A phenylalanine near the end of the target chain marks this site. It sits in a β-strand that pairs, backbone to backbone, with the first strand of a 68-residue minibinder. The target is the flagellar protein FliL from a Gemmatimonadales bacterium, possibly just one domain of it.

Target sequence: MLLLALLAGGSAGGGAGWFAADLRGAAPGQTAGDRGPTGDHESAVEPAWELFSLDNLVVNPAGTQGRRFLVVSLAVEVEPDSALPRVAAAEARIRDGILRALGARTVEELADPDRRSELEALVRAAVVSVADDRSVGRVYFSQFVLQ

Starting binder: SELARLEREFARKFPDRARRQIEELIRMGLITPESVDDLIFYYTVEKDGKLYQFNPLTHRARELGPAQ

Backbone model:
Amino acid sequence: MLLLALLAGGSAGGGAGWFAADLRGAAPGQTAGDRGPTGDHESAVEPAWELFSLDNLVVNPAGTQGRRFLVVSLAVEVEPDSALPRVAAAEARIRDGILRALGARTVEELADPDRRSELEALVRAAVVSVADDRSVGRVYFSQFVLQ
Amino acid sequence: SELARLEREFARKFPDRARRQIEELIRMGLITPESVDDLIFYYTVEKDGKLYQFNPLTHRARELGPAQ
Repeated sequence: MLLLALLAGGSAGGGAGWFAADLRGAAPGQTAGDRGPTGDHESAVEPAWELFSLDNLVVNPAGTQGRRFLVVSLAVEVEPDSALPRVAAAEARIRDGILRALGARTVEELADPDRRSELEALVRAAVVSVADDRSVGRVYFSQFVLQ
Repeated sequence: SELARLEREFARKFPDRARRQIEELIRMGLITPESVDDLIFYYTVEKDGKLYQFNPLTHRARELGPAQ
């Protein structure tokens, strides 16, 4: 699979834009037009992804009585034509859903690296609530800070 | 090792961003300077088709698997 700009990290290297490029490399996209006239064949062509970002979400983990917090930034792959406008228009609802889903977790659950994909799935589900599942790609915690 | 080389590469690329983020979190009152060493803090970084968690405070990285 092709990564967005994320998988193309070898081409441009990182730099001031490293984080966004790395996140988008998950679909360096197979562009069907690049194949010339034989066309054919490509079974599944991955959509062109763009990133929907939410920065500096502050969550108080369950059972901490507000004394501990998680600060996350995240990026979600969305189709630019079919999903991005809906997701952008619903940003406040998506943010609220993410805050509630993550806030239901304890510090132990949030700190467990083996459960990171579970947390990503919770975020993805909040985005899919306003967009078609096939128009929402991967979720990345571009930044994760837990006290 | 290859991971150690990547750790050095990542450490060269991100130092100023991480410092500014910590300063902002302190300014917002979310952490204190004394608590910085106790943070779980990482970026997710893709390199050569793989994802890594990179801790910009310790400069250590952990491979997560294919970026796909």

None of these binders has been made or tested; all structures and binding effects are predictions. Each round makes its substitutions in the binder that is the running best.

## Round 1: T44M

Binder Thr44, in the first strand, hydrogen-bonds to the backbone of target Phe141. Does T44M enhance predicted binding?

Result: No, it reduces it, and no reliable bound arrangement emerges. Methionine is longer and has no hydroxyl, so it probably cannot replace threonine's close polar contact.

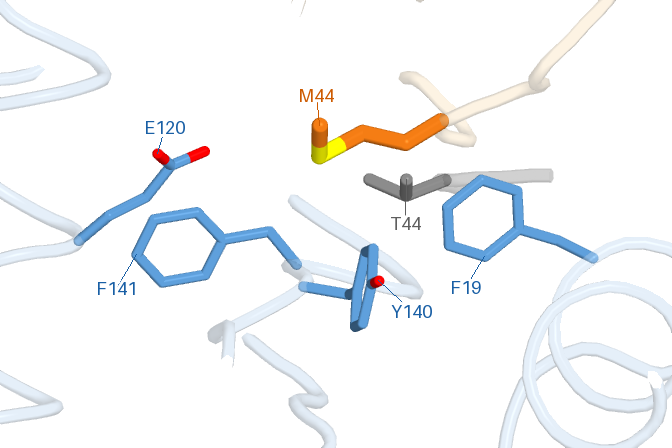
T44M near target Tyr140 and Phe141, with the old side chain gray, the new one orange and target residues blue. These views use one predicted model apiece and draw its polar contacts as dashes; the text follows the consensus of the predictions, so the two can differ.

## Round 2: F10Y and Q21T

In the binder's first helix, Phe10 has no steady target contact, while Gln21 rests against target Gln143. Might the F10Y/Q21T variant be expected to bind more poorly?

Result: No; it should bind far better, and it becomes the running best. Tyr10 makes no steady contact either, and Thr21 only grazes Gln143. The binder shifts: its Leu30 reaches target Val71, while its Ser35 touches target Gln147 and its Thr32 forms a backbone hydrogen bond there. A shorter residue at 21 may permit this reseating, but neither substitution can be credited alone.

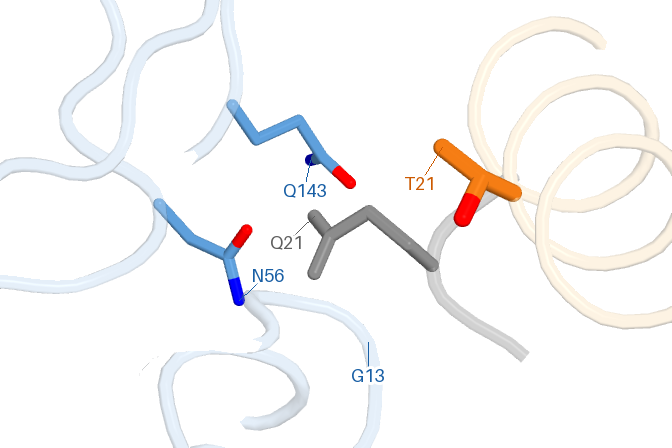
Q21T near target Asn56 and Gln143.

## Round 3: R17H and A67M

Binder Arg17, in the first helix, brushes target Trp18, and Ala67, in the tail, brushes target Arg138. Is R17H/A67M predicted to be a weaker or stronger partner?

Result: Weaker, it appears. His17 settles against Trp18 and Met67 skims Arg138 and Tyr140, but the binder moves and its Leu51 leaves Arg138. The new contacts may not repay that loss.

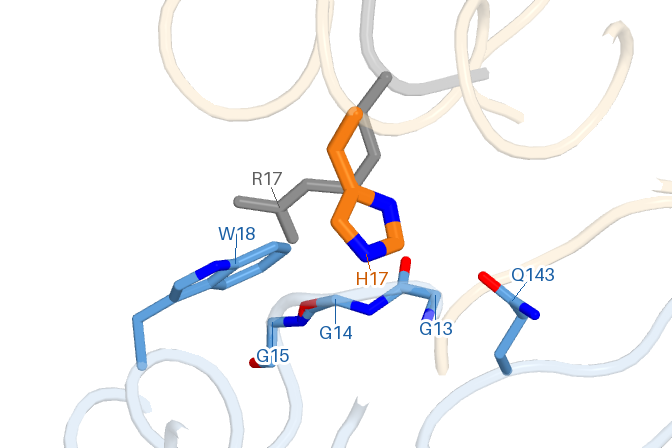
R17H near target Trp18 and Gln143.

## Round 4: L39R and P66G

Binder Leu39, just before the first strand, lies against target Val145 and Gln147. Pro66, in the tail, lightly touches target Arg138. Is predicted binding better after L39R and P66G, or not?

Result: Not. It is far worse, with no dependable placement of the binder. A charge beside Val145 could be costly, and glycine may loosen the tail; either could be responsible.

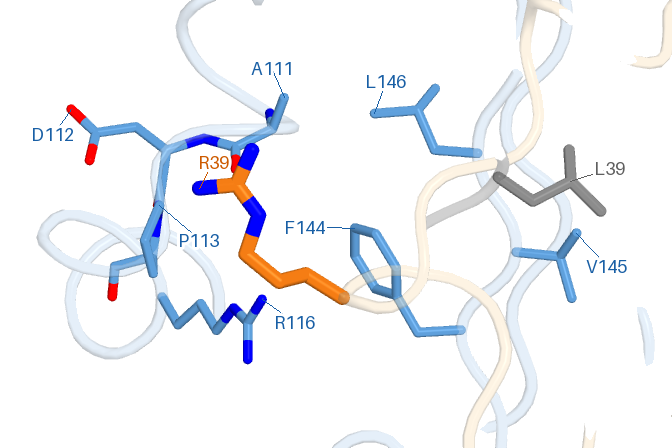
L39R near target Phe144, Val145 and Leu146.

## Round 5: T44I

Binder Thr44 now contacts target Tyr140 as well as bonding to the Phe141 backbone. Would T44I be predicted to outcompete the running best?

Result: No, plausibly it would lose by a wide margin, and no convincing complex forms. Isoleucine keeps threonine's branched shape but is larger and nonpolar. As with methionine, the missing hydroxyl and extra bulk are likely causes.

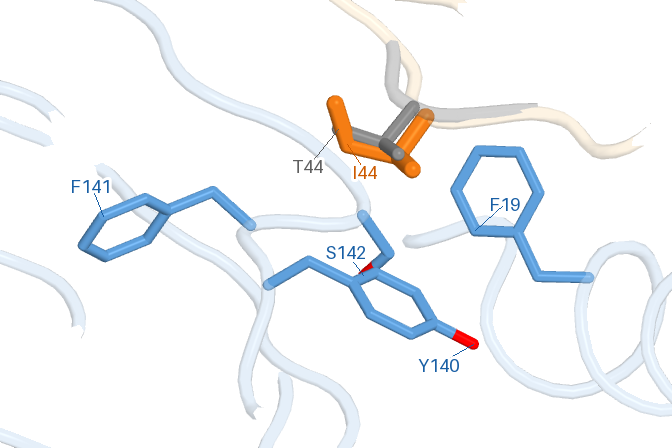
T44I near target Tyr140, Phe141 and Ser142.

## Round 6: Y42L and Q53Y

Binder Tyr42 pairs its backbone with target Phe144 and leans on both Phe144 and Arg116. Binder Gln53, in the second strand, touches and hydrogen-bonds to Arg116. Up, down, or flat: predicted binding after Y42L and Q53Y?

Result: Down, steeply, leaving the binder's position uncertain. Both side chains facing Arg116 change at once. Losing a ring that can lie along arginine may hurt, as may crowding at 53.

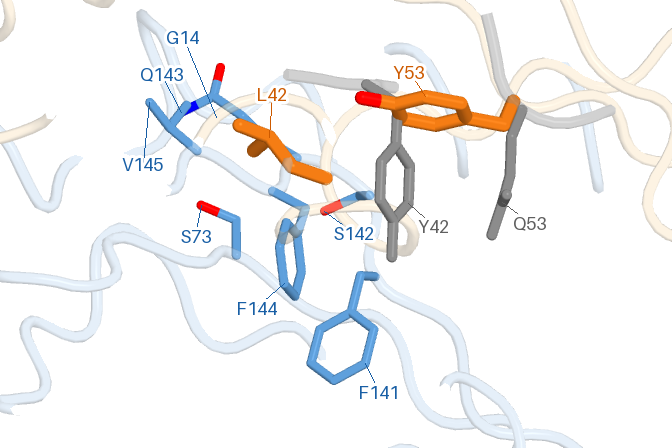
Y42L and Q53Y, with target Gln143, Phe144 and Val145.

## Round 7: L25Q and Q68R

Binder Leu25, in the first helix, nestles against target Val71 and Val145. Terminal Gln68 has no steady contact. Does L25Q/Q68R enhance predicted binding?

Result: No, it greatly reduces it, and no trustworthy binding mode appears. A polar amide suits two valines poorly, making L25Q the likelier cause, though it is not isolated.

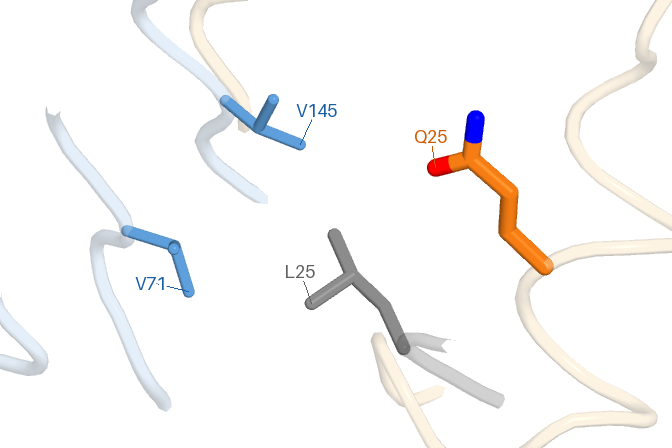
L25Q near target Val71 and Val145.

## Round 8: E46K

Binder Glu46, in the first strand, has no steady target contact in the running best. Might E46K be expected to bind more poorly?

Result: No; it should bind better, and it is carried forward. Lys46 forms a salt bridge with target Glu77. Reversing the charge seems to supply an attraction that outweighs binder Gln53 losing target Arg116 as the pose adjusts.

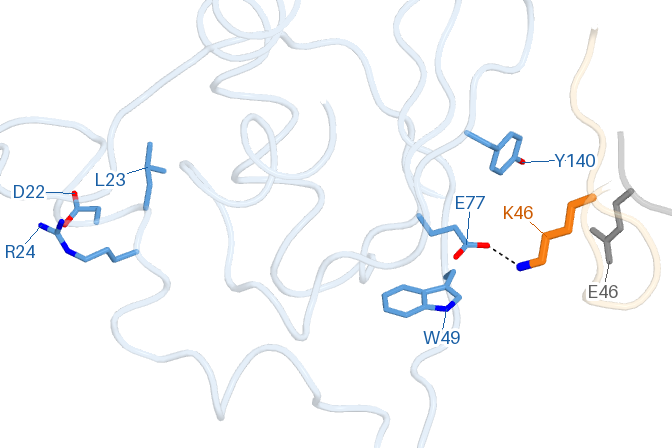
E46K near target Glu77 and Tyr140.

## Round 9: K13E

Binder Lys13, in the first helix, also lacks a steady target contact. Is K13E a weaker or stronger partner in the model?

Result: Stronger, it appears, and it becomes the running best. Glu13 has no steady contact either. The binder shifts, and its Thr44 loses a backbone-to-backbone hydrogen bond with target Phe141 while keeping the side-chain one. The contacts do not explain this gain.

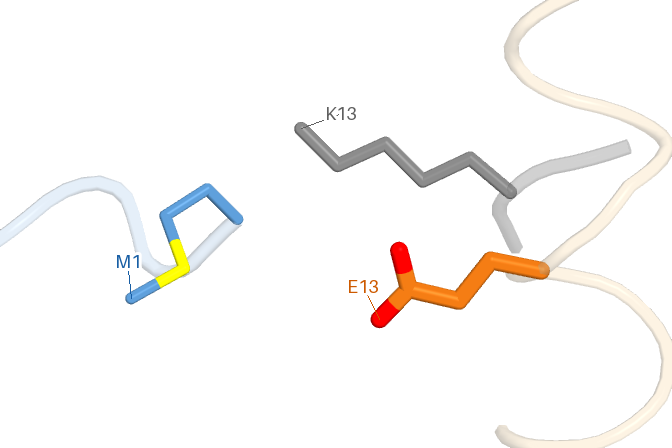
K13E, with target Met1.

## Round 10: L30Q

Binder Leu30, in the loop after the first helix, covers target Val58 and Phe69. Is computed binding better after L30Q, or not?

Result: Not. It is worse. Gln30 reaches the same two residues from a shifted pose, but its amide is probably a poorer match for their nonpolar surfaces.

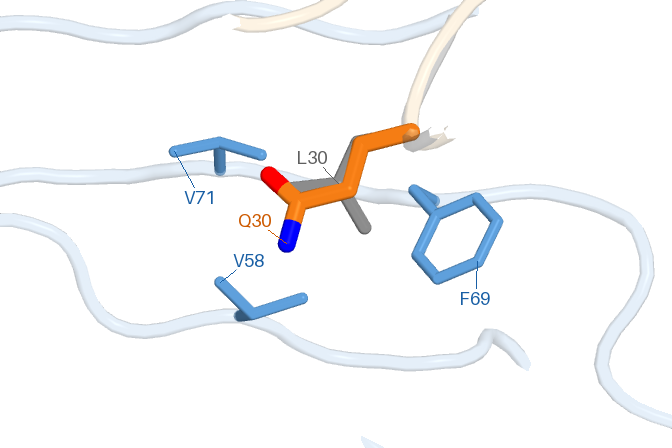
L30Q near target Val58, Phe69 and Val71.

## Round 11: L39V

Binder Leu39 spans target Val145 and Gln147. Would L39V be expected to outcompete the running best?

Result: No, plausibly it would lose. Val39 keeps Gln147 but lets go of Val145, and a new backbone hydrogen bond between binder Ser35 and Gln147 does not compensate. Together with the arginine variant, this suggests a need for both reach and nonpolar character.

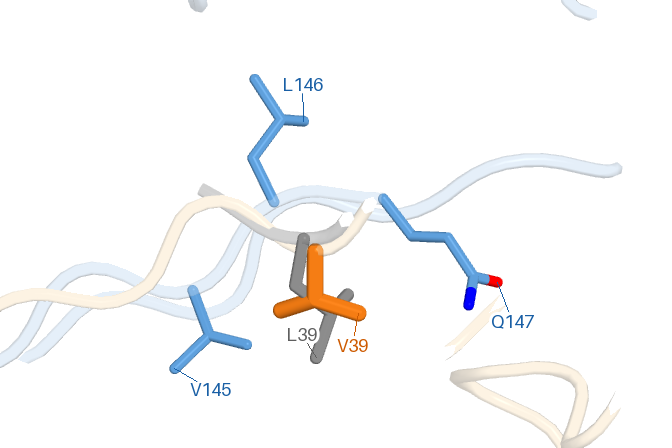
L39V near target Val145 and Gln147.

## Round 12: K46W

Binder Lys46 holds the salt bridge to target Glu77. Up, down, or flat: modelled binding after K46W?

Result: Down, by a lot. Trp46 lies against target Arg35 and Arg138 instead, and binder Leu51 slips off target Tyr140. Since lysine beats both glutamate and tryptophan, positive charge seems to be what counts here.

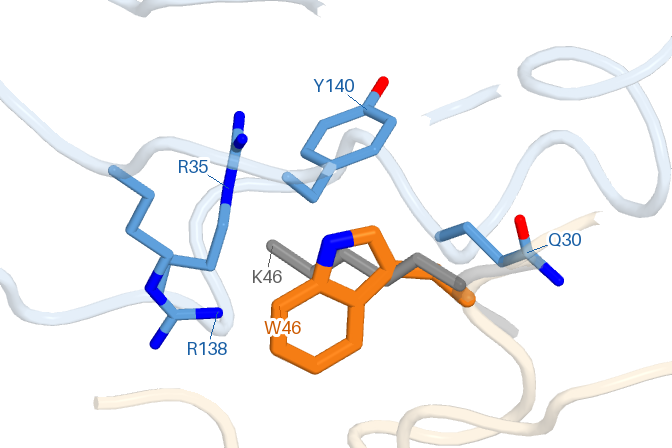
K46W near target Arg35, Arg138 and Tyr140.

## Round 13: L25A and I31V

Binder Leu25 contacts target Val71 and Val145, while binder Ile31, in a loop, sits against target Gln147. Does L25A/I31V enhance predicted binding?

Result: No, it reduces it. Ala25 has no steady contact and Val31 only skims Gln147, although binder Leu64 now meets target Arg116. Trimming both side chains probably sacrifices useful packing, in unknown shares.

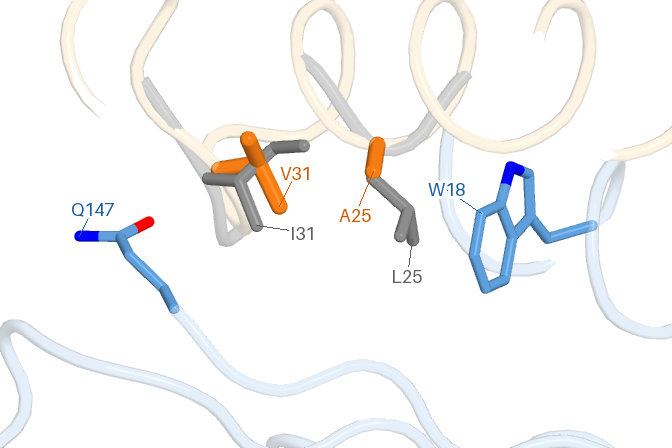
L25A and I31V, with target Trp18 and Gln147.

## Round 14: T44Y

Binder Thr44 touches target Tyr140, bonds to the Phe141 backbone and pairs its own backbone with Ser142. Might T44Y be expected to bind more poorly?

Result: Yes, much poorer binding is expected. Tyr44 presses on target Arg116, Phe141 and Phe144 without those hydrogen bonds. Binder Arg62 gains target Pro113, but the Lys46 salt bridge breaks, binder Thr32 loses its bond to Gln147 and binder Ile40 loses Phe144. Tyrosine's hydroxyl is presumably too far out to stand in for threonine's, and its ring may displace the strand.

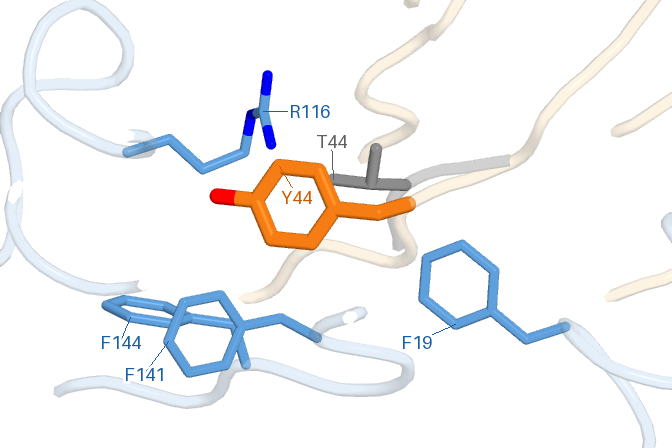
T44Y near target Arg116, Phe141 and Phe144.

## Round 15: F41W

Binder Phe41, in the first strand, rests on target Val145. Is F41W predicted to be a weaker or stronger partner?

Result: Much weaker, it appears. Trp41 still meets Val145 and binder Glu24 picks up target Trp18, but binder Leu25 comes away from target Val71. The larger ring may wedge the nonpolar cluster apart.

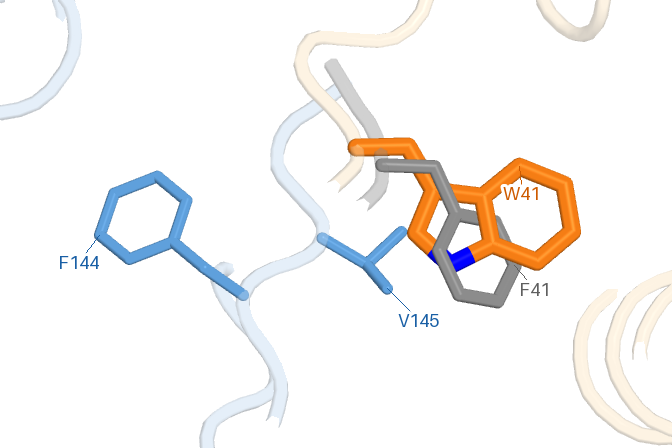
F41W near target Phe144 and Val145.

## Round 16: L64Q

Binder Leu64, in the third strand, has no steady target contact. Is predicted binding better after L64Q, or not?

Result: Not better; about unchanged, so the running best stays. Gln64 hydrogen-bonds to target Glu120, binder Gln53 regains Arg116, and binder Thr44 recovers its backbone pairing with Phe141. Binder Thr32, however, loses its bond to Gln147. Hydrogen bonds that merely replace bonds to water often add little, which may apply here.

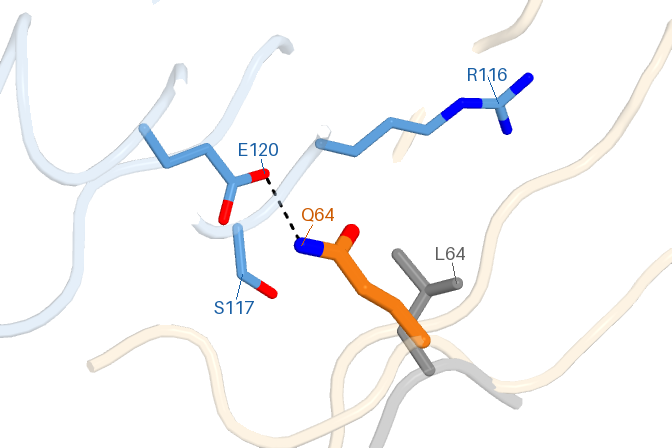
L64Q near target Arg116, Ser117 and Glu120.

## Round 17: D38E and R62V

Binder Asp38, in the second helix, has no steady contact, and Arg62, in the third strand, just grazes target Pro113. Would D38E/R62V be expected to outcompete the running best?

Result: Plausibly not; they look evenly matched, and neither substitution is kept. Neither new residue engages the target steadily, which fits two peripheral positions.

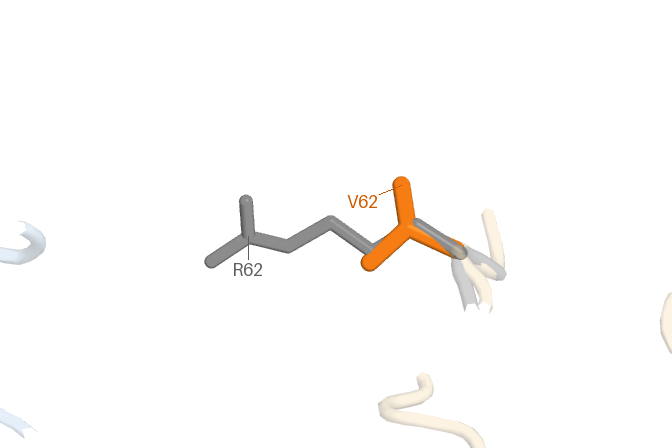
R62V, with no target residue close enough to be drawn.

## What the target wants

The overall best is the round 9 design, carrying F10Y, K13E, Q21T and E46K. It is predicted to bind far better than the start, with a confidently modelled interface.

Final binder: SELARLEREYAREFPDRARRTIEELIRMGLITPESVDDLIFYYTVKKDGKLYQFNPLTHRARELGPAQ

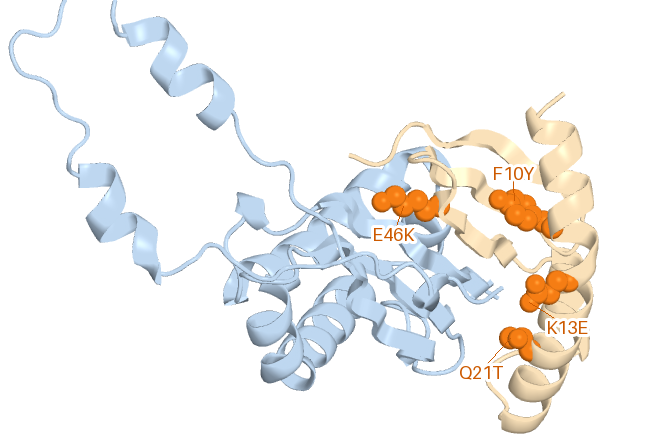
The final complex, with the target pale blue, the binder pale orange and side chains that differ from the start as orange spheres.

The predictions favor a binder strand whose Ile40, Tyr42 and Thr44 pair with the backbone of target Leu146, Phe144 and Ser142. Position 44 appears to need threonine's small size and its hydroxyl for the Phe141 backbone. Tyrosine at 42, against target Arg116, looks worth keeping, though it was only replaced alongside Gln53.

They also favor fitted nonpolar side chains over target Val58, Phe69, Val71 and Val145: leucines at binder positions 30 and 39, probably also at 25, and phenylalanine at 41. Position 46 does best with lysine facing target Glu77. Tyr10 and Thr21 are supported only as a pair, and Glu13 helps for reasons unknown.

What the predictions discourage is extra bulk at 41 or 44, polar or shortened replacements for those leucines, and giving up the positive charge at 46.